# Building a nanobody interface on a glutamine amidotransferase domain

Our target was the glutamine amidotransferase type-2 domain-containing protein from *Synechococcus elongatus*, possibly a single domain of it. Everything I describe, structures and outcomes alike, was computed: these are predicted changes in binding, and nobody measured them.

The target sequence: MCELLGMSANTPTDLCFSFRGFSARGGRTGEHRDGWGCAFYLGDRLLRVRDPEPAAESPLADVFRKIPIRSKLALSHIRKATQGTIDRRNCHPFSQRLGDREWVFAHNGHIDFDLLRDRCPLGRYQPQGETDSEHLFCWILDRLTHLTEPQPEQVLPILRDLSDRFPSPSIVNFLLGDGRYLYAHCSTALAWVTRRYPFTRASLIDEDHAIDFSGCTSPSDVVSIIATRPLTQDEVWTVLKPGDLLVLAEGEVVAPSATHPIAIAS

The binder was a nanobody, numbered straight along the chain shown rather than by an antibody scheme.

The starting binder: QVQLQESGGGLVQAGGSLRLSCAASGSDFSDAFMGWYRQAPGKQREFVAISALRLKGYAGSVKGRFTISRDNAKNTVYLQMNSLEPEDTAVYYCNVFINLKHYWGQGTQVTVSA

A model of the two together, with the target as the first chain:
Amino acid sequence: MCELLGMSANTPTDLCFSFRGFSARGGRTGEHRDGWGCAFYLGDRLLRVRDPEPAAESPLADVFRKIPIRSKLALSHIRKATQGTIDRRNCHPFSQRLGDREWVFAHNGHIDFDLLRDRCPLGRYQPQGETDSEHLFCWILDRLTHLTEPQPEQVLPILRDLSDRFPSPSIVNFLLGDGRYLYAHCSTALAWVTRRYPFTRASLIDEDHAIDFSGCTSPSDVVSIIATRPLTQDEVWTVLKPGDLLVLAEGEVVAPSATHPIAIAS
Amino acid sequence: QVQLQESGGGLVQAGGSLRLSCAASGSDFSDAFMGWYRQAPGKQREFVAISALRLKGYAGSVKGRFTISRDNAKNTVYLQMNSLEPEDTAVYYCNVFINLKHYWGQGTQVTVSA
Repeated sequence: MCELLGMSANTPTDLCFSFRGFSARGGRTGEHRDGWGCAFYLGDRLLRVRDPEPAAESPLADVFRKIPIRSKLALSHIRKATQGTIDRRNCHPFSQRLGDREWVFAHNGHIDFDLLRDRCPLGRYQPQGETDSEHLFCWILDRLTHLTEPQPEQVLPILRDLSDRFPSPSIVNFLLGDGRYLYAHCSTALAWVTRRYPFTRASLIDEDHAIDFSGCTSPSDVVSIIATRPLTQDEVWTVLKPGDLLVLAEGEVVAPSATHPIAIAS
Repeated sequence: QVQLQESGGGLVQAGGSLRLSCAASGSDFSDAFMGWYRQAPGKQREFVAISALRLKGYAGSVKGRFTISRDNAKNTVYLQMNSLEPEDTAVYYCNVFINLKHYWGQGTQVTVSA
């Protein structure tokens, strides 16, 4: 099982603190030794990196822990390939252009490939690799390809349908971003926290490291962090239920969806 | 297939300058991350500077004194090191990240005498 990290902010914000804790799970405090990736929106441009080295040991991940890359929407993924082959084409996040925007996608889970092929036929968007994750991403984009700038009201029905298409034992935790909106779907594990005034201290679970956000923020700043598992000991994380969908924008959760039932296969 | 050739190290007095070079061959490096790391005796390798198409960054200990630059026509990354201090003494390694792989140079010694 992989891990996800996402950020939405109302002002360009670096991810150094959260990525430091998250990347430790990539081979030091966790077993996710099979690569990592991240994507940062810098205005309308996307900086994306994918690295097969363990995130905790990667010379490139060290850059992202230390160099403040300021973004309003970012995401990251760390891999655990305890089963099956390591394939560089399976490195998240994936990206594809739709209209005037680069869209990004990171998935933590698995979907039966026969089921995926039967229920999510592809059209204009085609995967470059052979992963279930990239196939799902392409299908989502195909459903949106007729729109110039899809809005949450148009995207959410497509994502909401995925719970019915892929019930348990399929695992469909993902983050999907278009540069403005960050969409999050939970099937097994996802949690989030919003940081806002009054800003306080936070301490990482995975390292003996803390930050006082009041020293690096303005009173109007709002930042939401979403992750497979909470990253901090002393913040109050909201744990999502199977089927939950969120939309984050400008640092806020702006469209919490009703809880979707997840059918448990018996 | 990717090969790196580092040069430019040596002995210099404190306050002096050196310029390191790392020439890469064997691929298209347009989207490569190219950077410099260093390792002093008895210490772990540490990040110094990185260059990519839209990103330049420096470790805090060298910011303002070191400058990374890149000649895309020659696939060469440079590290201009000014105001050198004895604490900058280390073996300096070029790292190139391309095609989902890290490539390392053999290292070049930089020694800064008091």

In the starting model, the nanobody sat on a largely greasy surface with charged residues along it. From CDR1, binder Phe33 rested on target Val49 and Leu60. From CDR2, Ile50 met Val63, Leu55 met Ile69, and Arg54 lay against Arg45, a like charge, while hydrogen-bonding to the backbone of Leu46.

CDR3 supplied Phe97, against Arg50, Asp51, Pro52 and Leu60; Leu100, against Arg50, Pro52 and Arg88; and His102, which hydrogen-bonded to Asp51 and also touched Glu53 and Pro59. Framework residues helped too: Tyr37 and Trp104 at Pro59, and Phe47 at Val63 and Ile67. This was our first reference.

## 1. Leu55→Tyr + His102→Ser

The first candidate carried one change in CDR2 and one in CDR3. Against the target, the pair made for a much worse binder, by prediction, so the reference stayed put. In the reference, Leu55 covered target Ile69, and His102 held Asp51 while touching Glu53 and Pro59. With Tyr55 and Ser102, the model gave no placement we could trust, so there were no new contacts to read. Serine is much smaller than histidine and may have left that corner poorly filled, but the two changes came together and we can't divide the blame.

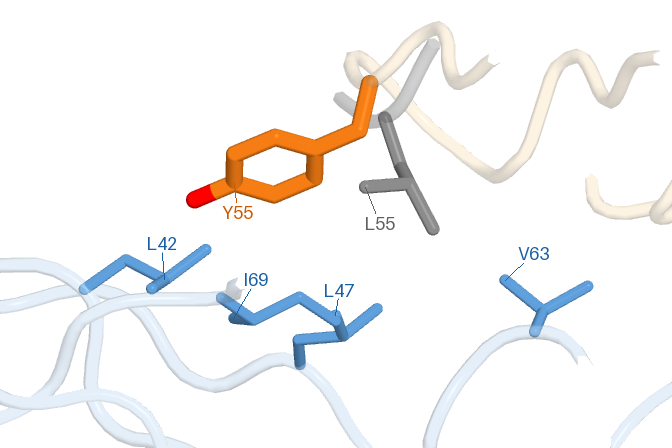
Leu55→Tyr near target Leu42, Leu47, Val63 and Ile69, laid onto the earlier design's pose; the old side chain is gray, the new one orange and the target's residues blue. Dashes in these pictures mark polar contacts in a single prediction; the text goes by what most predictions agree on, which may be fewer bonds.

## 2. Phe97→Gly

Next, a single change in CDR3. As far as binding the target goes, Phe97→Gly was predicted to be strongly detrimental, and the reference was kept. Phe97 had touched four target residues: Arg50, Asp51, Pro52 and Leu60. Glycine has no side chain to replace that ring, which probably explains the loss. The complex was no longer modelled with confidence.

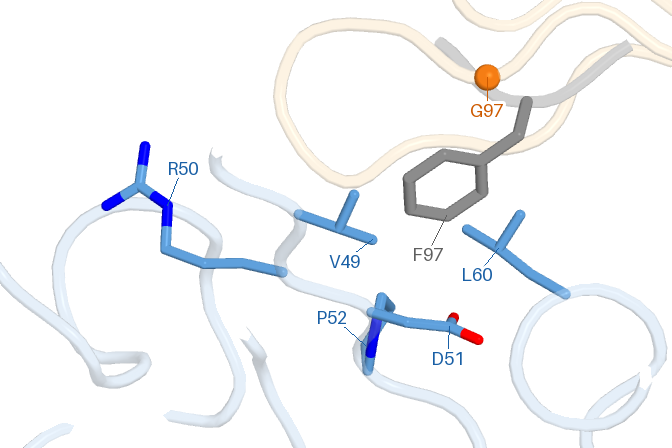
Phe97→Gly, with target Val49, Arg50, Asp51, Pro52 and Leu60.

## 3. Phe97→Tyr + Leu100→Val

This candidate altered two CDR3 neighbors. When introduced into this binder, the pair greatly impaired predicted binding to the target, and the reference didn't move. Phe97 had lain across Arg50, Asp51, Pro52 and Leu60, while Leu100 covered Arg50, Pro52 and Arg88. The new arrangement could not be placed reliably. Tyrosine adds a polar group to the ring and valine is shorter than leucine; either might have hurt, and the pairing doesn't tell us which.

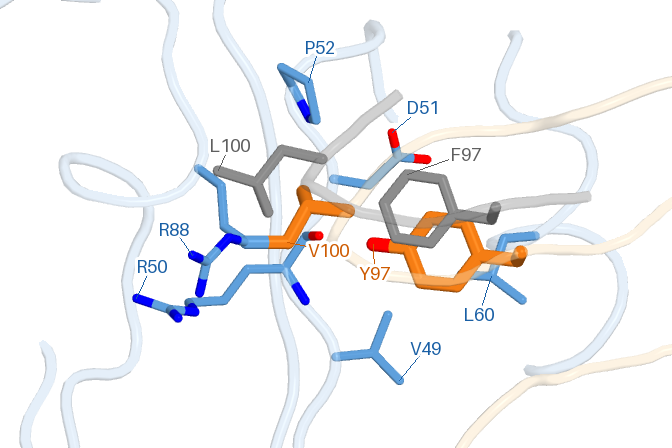
Phe97→Tyr and Leu100→Val, with target Val49, Arg50, Asp51, Pro52, Leu60 and Arg88.

## 4. His102→Tyr

Here we looked at CDR3 position 102 by itself. Against the target, His102→Tyr made for an essentially unchanged binder in the predictions, so it was not carried forward. His102 had hydrogen-bonded to Asp51 and touched Glu53 and Pro59. Tyr102 kept all of that, added contact with Leu60, and gained hydrogen bonds to Ser58 and to the backbone of Leu60.

Elsewhere, though, Arg54 lost its hydrogen bond to the Leu46 backbone and Phe97 lost Pro52. Those losses may have offset the gains, though the contacts alone don't settle it.

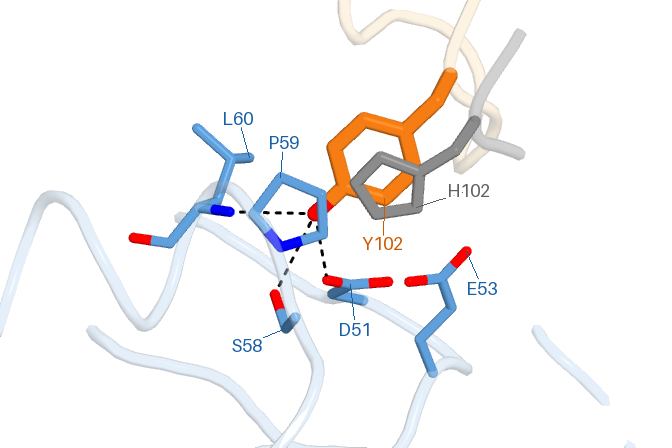
His102→Tyr, with target Asp51, Glu53, Ser58, Pro59 and Leu60.

## 5. Gly57→Leu

Back to CDR2, at a residue that had only grazed target Ile67. As far as binding the target goes, Gly57→Leu was predicted to be detrimental, and the reference remained. The new leucine did reach the greasy surface, meeting Ile67 and Ile69. But Ile50 lost Val63, and Arg54 lost both its contact with Arg45 and its hydrogen bond to the Leu46 backbone. A plausible reading is that the bulkier side chain disturbed its neighbors, costing more than it brought.

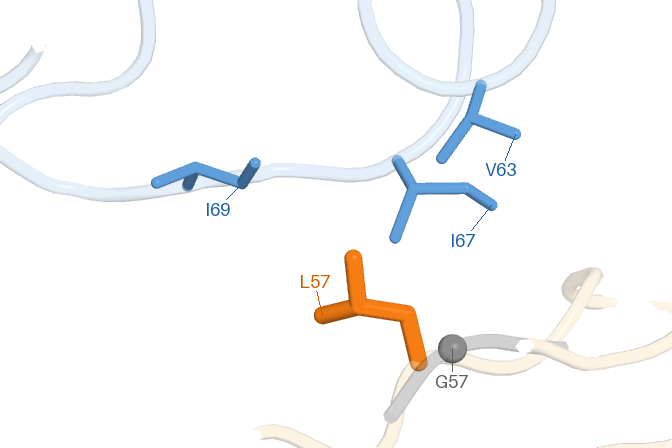
Gly57→Leu, with target Val63, Ile67 and Ile69.

## 6. Leu55→Ile + Phe97→Met

Two greasy residues were exchanged for other greasy residues. When introduced into this binder, the pair severely impaired predicted binding to the target, and neither change was kept. Leu55 had covered Ile69, and Phe97 had spread over Arg50, Asp51, Pro52 and Leu60. No dependable pose came back. Methionine lacks phenylalanine's flat aromatic ring, which may matter here, but isoleucine arrived at the same time and could share the responsibility.

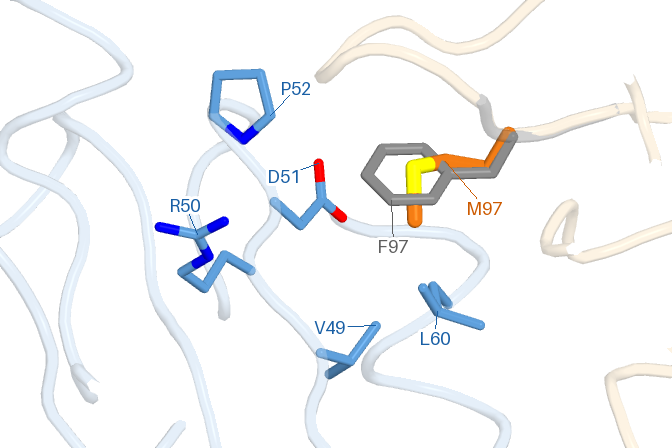
Phe97→Met, with target Val49, Arg50, Asp51, Pro52 and Leu60, laid onto the earlier design's pose.

## 7. Leu100→Thr

Now position 100 in CDR3, alone. Against the target, Leu100→Thr made for a binder predicted to be about the same, and the reference kept its leucine. Leu100 had touched Arg50, Pro52 and Arg88; the smaller threonine touched only Arg88. Phe33 gained Phe64, while Arg54 lost its contacts with Arg45 and the Leu46 backbone, and Phe97 lost Pro52. That looks like a net loss of contact, so the contacts don't explain why the outcome held level. It does suggest that leucine's grease was not essential here.

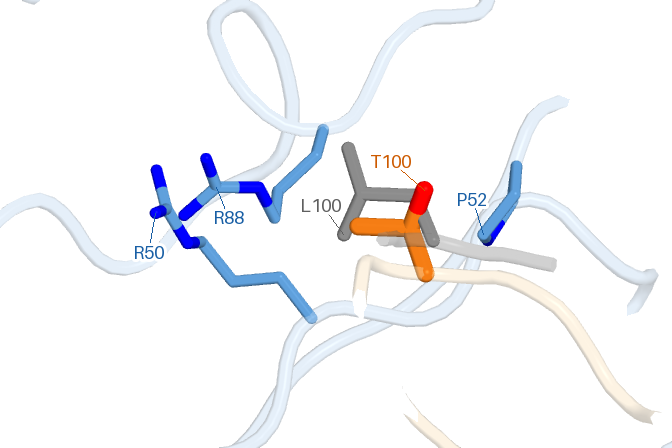
Leu100→Thr, with target Arg50, Pro52 and Arg88.

## 8. Leu100→Glu

Same position, now with a negative charge. As far as binding the target goes, Leu100→Glu was predicted to be beneficial, and it became the new reference. Glu100 gave up Pro52 but stayed against Arg50 and Arg88, forming a salt bridge with Arg50. An acidic side chain beside two positively charged arginines is a natural match, and that is the likeliest reason for the gain.

Phe33 also picked up Leu47 and Phe64, while Arg54 lost Arg45 and the Leu46 backbone, and Phe97 lost Pro52.

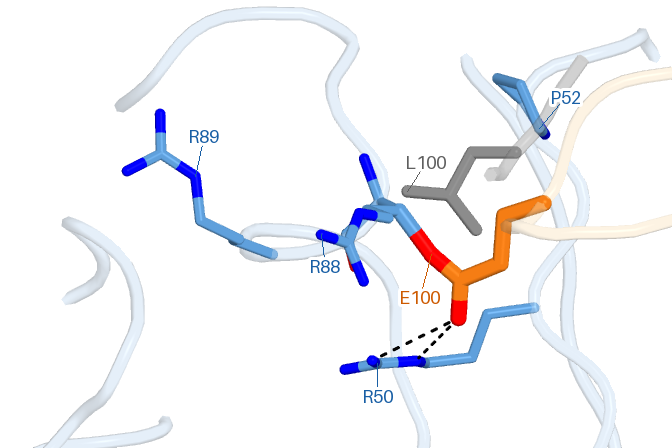
Leu100→Glu, with target Arg50, Pro52, Arg88 and Arg89.

## 9. Phe33→Lys + His102→Tyr

With Glu100 in place, this candidate changed CDR1 and CDR3 together. When introduced into this binder, the pair greatly impaired predicted binding to the target, and the reference stood. Phe33 had been surrounded by Leu47, Val49, Leu60 and Phe64; His102 still held Asp51 and touched Glu53 and Pro59. The new complex had no reliable pose. A charged lysine fits poorly among such greasy neighbors, and His102→Tyr had been neutral in the earlier reference. Suspicion therefore falls on Lys33, without proof.

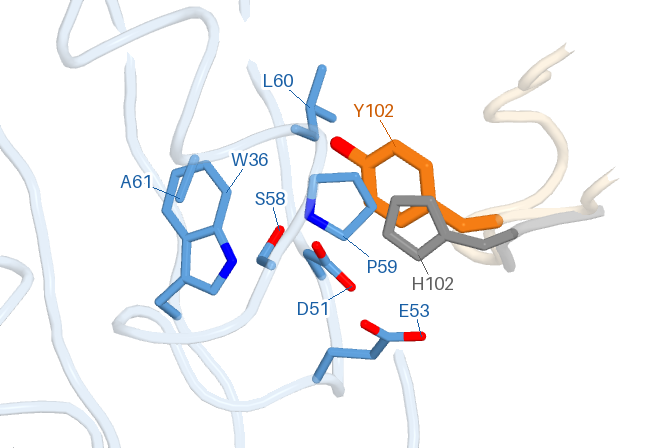
His102→Tyr, with target Trp36, Asp51, Glu53, Ser58, Pro59, Leu60 and Ala61, laid onto the earlier design's pose.

## 10. Phe97→Trp

Position 97 again, this time with a larger aromatic residue. Against the target, Phe97→Trp made for a much worse binder, by prediction, and phenylalanine stayed. In the current reference, Phe97 touched Asp51 and Leu60. The tryptophan version was not placed with any confidence. Since tryptophan is also greasy and aromatic, its extra size is the likelier problem, though with no trusted pose that remains a guess.

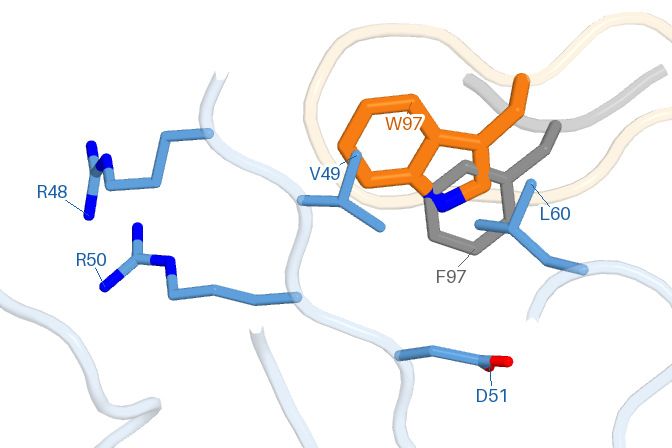
Phe97→Trp, with target Arg48, Val49, Arg50, Asp51 and Leu60.

## 11. Leu55→Asp

This change put a negative charge in CDR2. As far as binding the target goes, Leu55→Asp was predicted to be strongly detrimental, and the reference was unchanged. Leu55 had been resting on Ile69. Aspartate is short and charged, a poor partner for an isoleucine, and the model lost its confident pose.

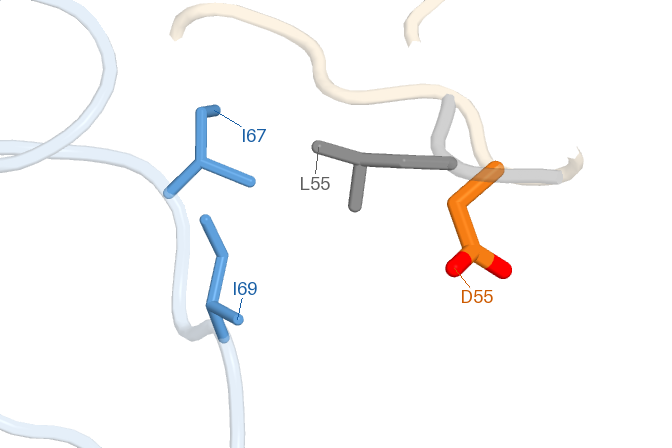
Leu55→Asp, with target Ile67 and Ile69, laid onto the earlier design's pose.

## 12. Phe33→Tyr

Back in CDR1, we had a change that kept the ring and added a hydroxyl. When introduced into this binder, Phe33→Tyr improved predicted binding to the target, and it joined Glu100 in the reference. Phe33 had touched Leu47, Val49, Leu60 and Phe64; Tyr33 kept only Val49 and Leu60. The listed contacts shrank while the prediction improved, so they don't account for the gain.

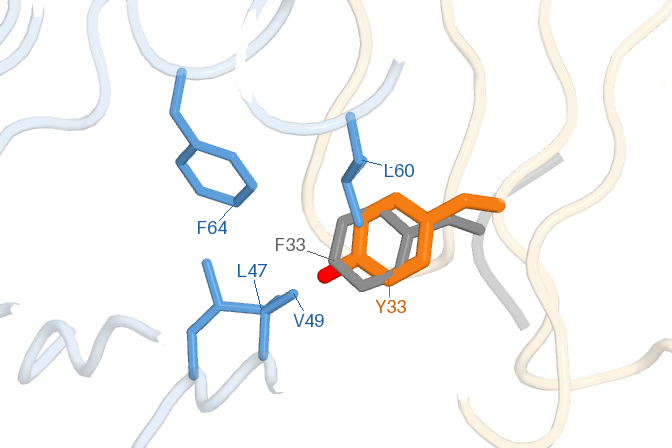
Phe33→Tyr, with target Leu47, Val49, Leu60 and Phe64.

## 13. Leu55→Lys

Position 55 once more, now with a positive charge. Against the target, Leu55→Lys made for a far worse binder in the predictions, and leucine was retained. This time there was a pose to examine. Leu55 had covered Ile67 and Ile69; Lys55 kept only Ile67. Phe47 lost both Val63 and Ile67, while Tyr33 and Ala52 gained Val63 and Leu53 gained Ile69. Lysine's charge probably sat badly on this greasy patch, and the new contacts did not make up for it.

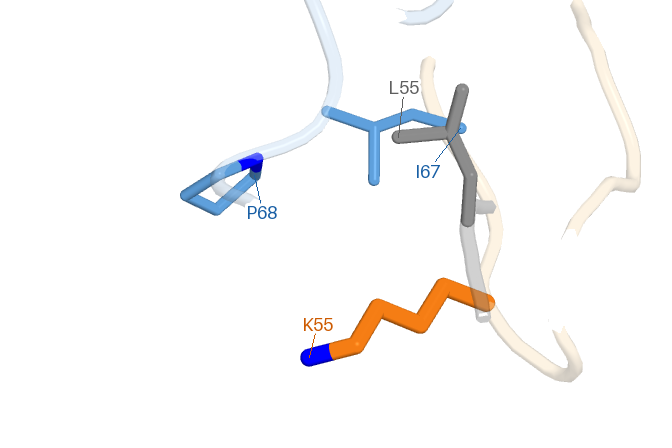
Leu55→Lys, with target Ile67 and Pro68, the old binder laid onto the new pose.

## 14. Tyr33→Glu

Here the recently adopted tyrosine was swapped for an acid. As far as binding the target goes, Tyr33→Glu was predicted to be severely detrimental, so Tyr33 stayed. It had been resting on Val49 and Leu60. Glutamate has no ring and brings a charge to two greasy partners, which likely explains the drop. No trustworthy pose was left to inspect.

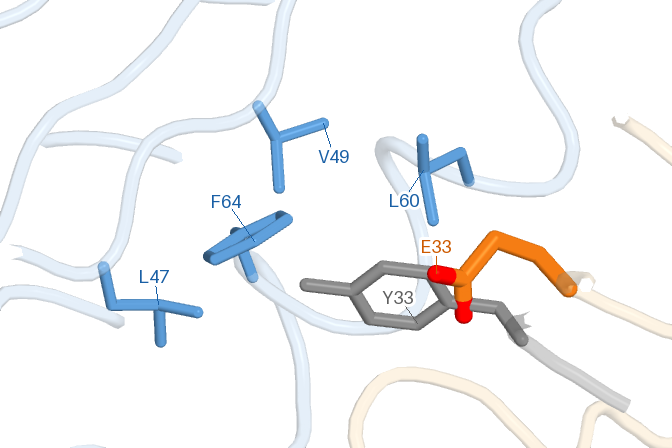
Tyr33→Glu, with target Leu47, Val49, Leu60 and Phe64.

## 15. Arg54→Ile + Tyr58→Ile

This candidate made two CDR2 residues greasy. When introduced into this binder, the pair improved predicted binding to the target, and both changes entered the reference. Arg54 had sat near Arg45, positive beside positive. Ile54 removed that clash of charge and touched Leu42, Arg45 and Leu47. Position 58 only grazed Ile67, before and after. The contacts therefore point toward position 54, but the two were never tested apart.

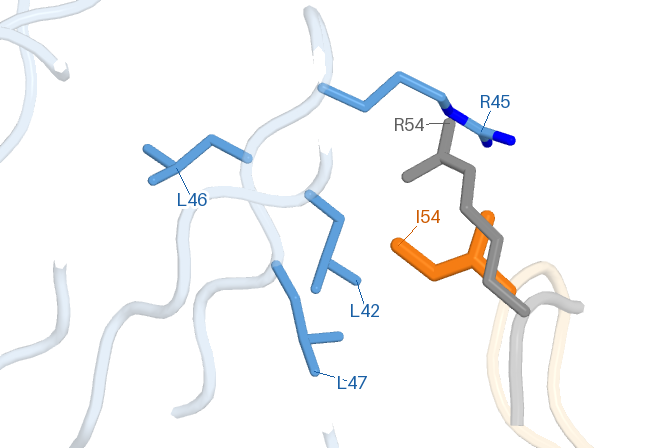
Arg54→Ile, with target Leu42, Arg45, Leu46 and Leu47.

## Where the design ended up

The overall best was this last reference, carrying Phe33→Tyr, Arg54→Ile, Tyr58→Ile and Leu100→Glu. It was predicted to be far better than the starting binder, with a confidently modelled interface. Glu100 kept its salt bridge to Arg50, and its backbone also hydrogen-bonded to Arg88.

The final binder: QVQLQESGGGLVQAGGSLRLSCAASGSDFSDAYMGWYRQAPGKQREFVAISALILKGIAGSVKGRFTISRDNAKNTVYLQMNSLEPEDTAVYYCNVFINEKHYWGQGTQVTVSA

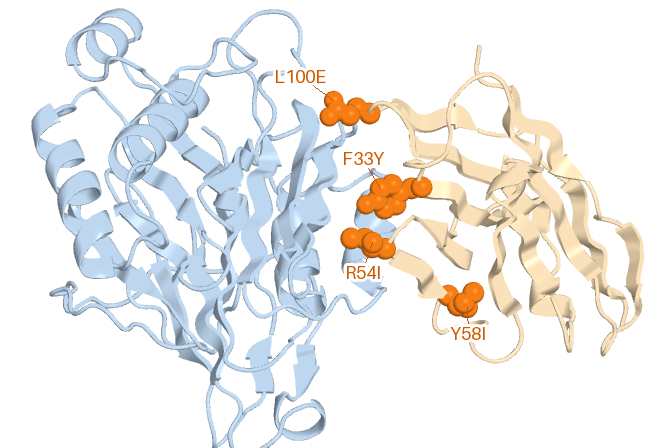
The whole final complex, target pale blue and binder pale orange, with the side chains that differ from the start as orange spheres.

## What this target wants from a binder

The predictions favor a greasy, well-fitted core with charge placed only where the target answers it. At position 97, keep phenylalanine: glycine and tryptophan each failed alone, and tyrosine and methionine failed in pairs. At 55, keep leucine over target Ile67 and Ile69. Aspartate and lysine were clearly disfavored there, while tyrosine and isoleucine were only tried alongside other changes.

Position 33 favors an aromatic ring, tyrosine over phenylalanine. Glutamate failed there, and lysine did so in a pair. Position 100 favors an acid facing Arg50 and Arg88; leucine and threonine were about equal, and both were predicted to be weaker. At 102, histidine or tyrosine can engage Asp51, with no predicted advantage to tyrosine; serine was seen only in a failing pair.

At 54, a greasy residue near Leu42 and Leu47 looks preferable to a positive charge facing Arg45, though the change at 58 shares that result. Finally, leave Gly57 small: leucine found new contacts there, yet the predicted binding still got worse.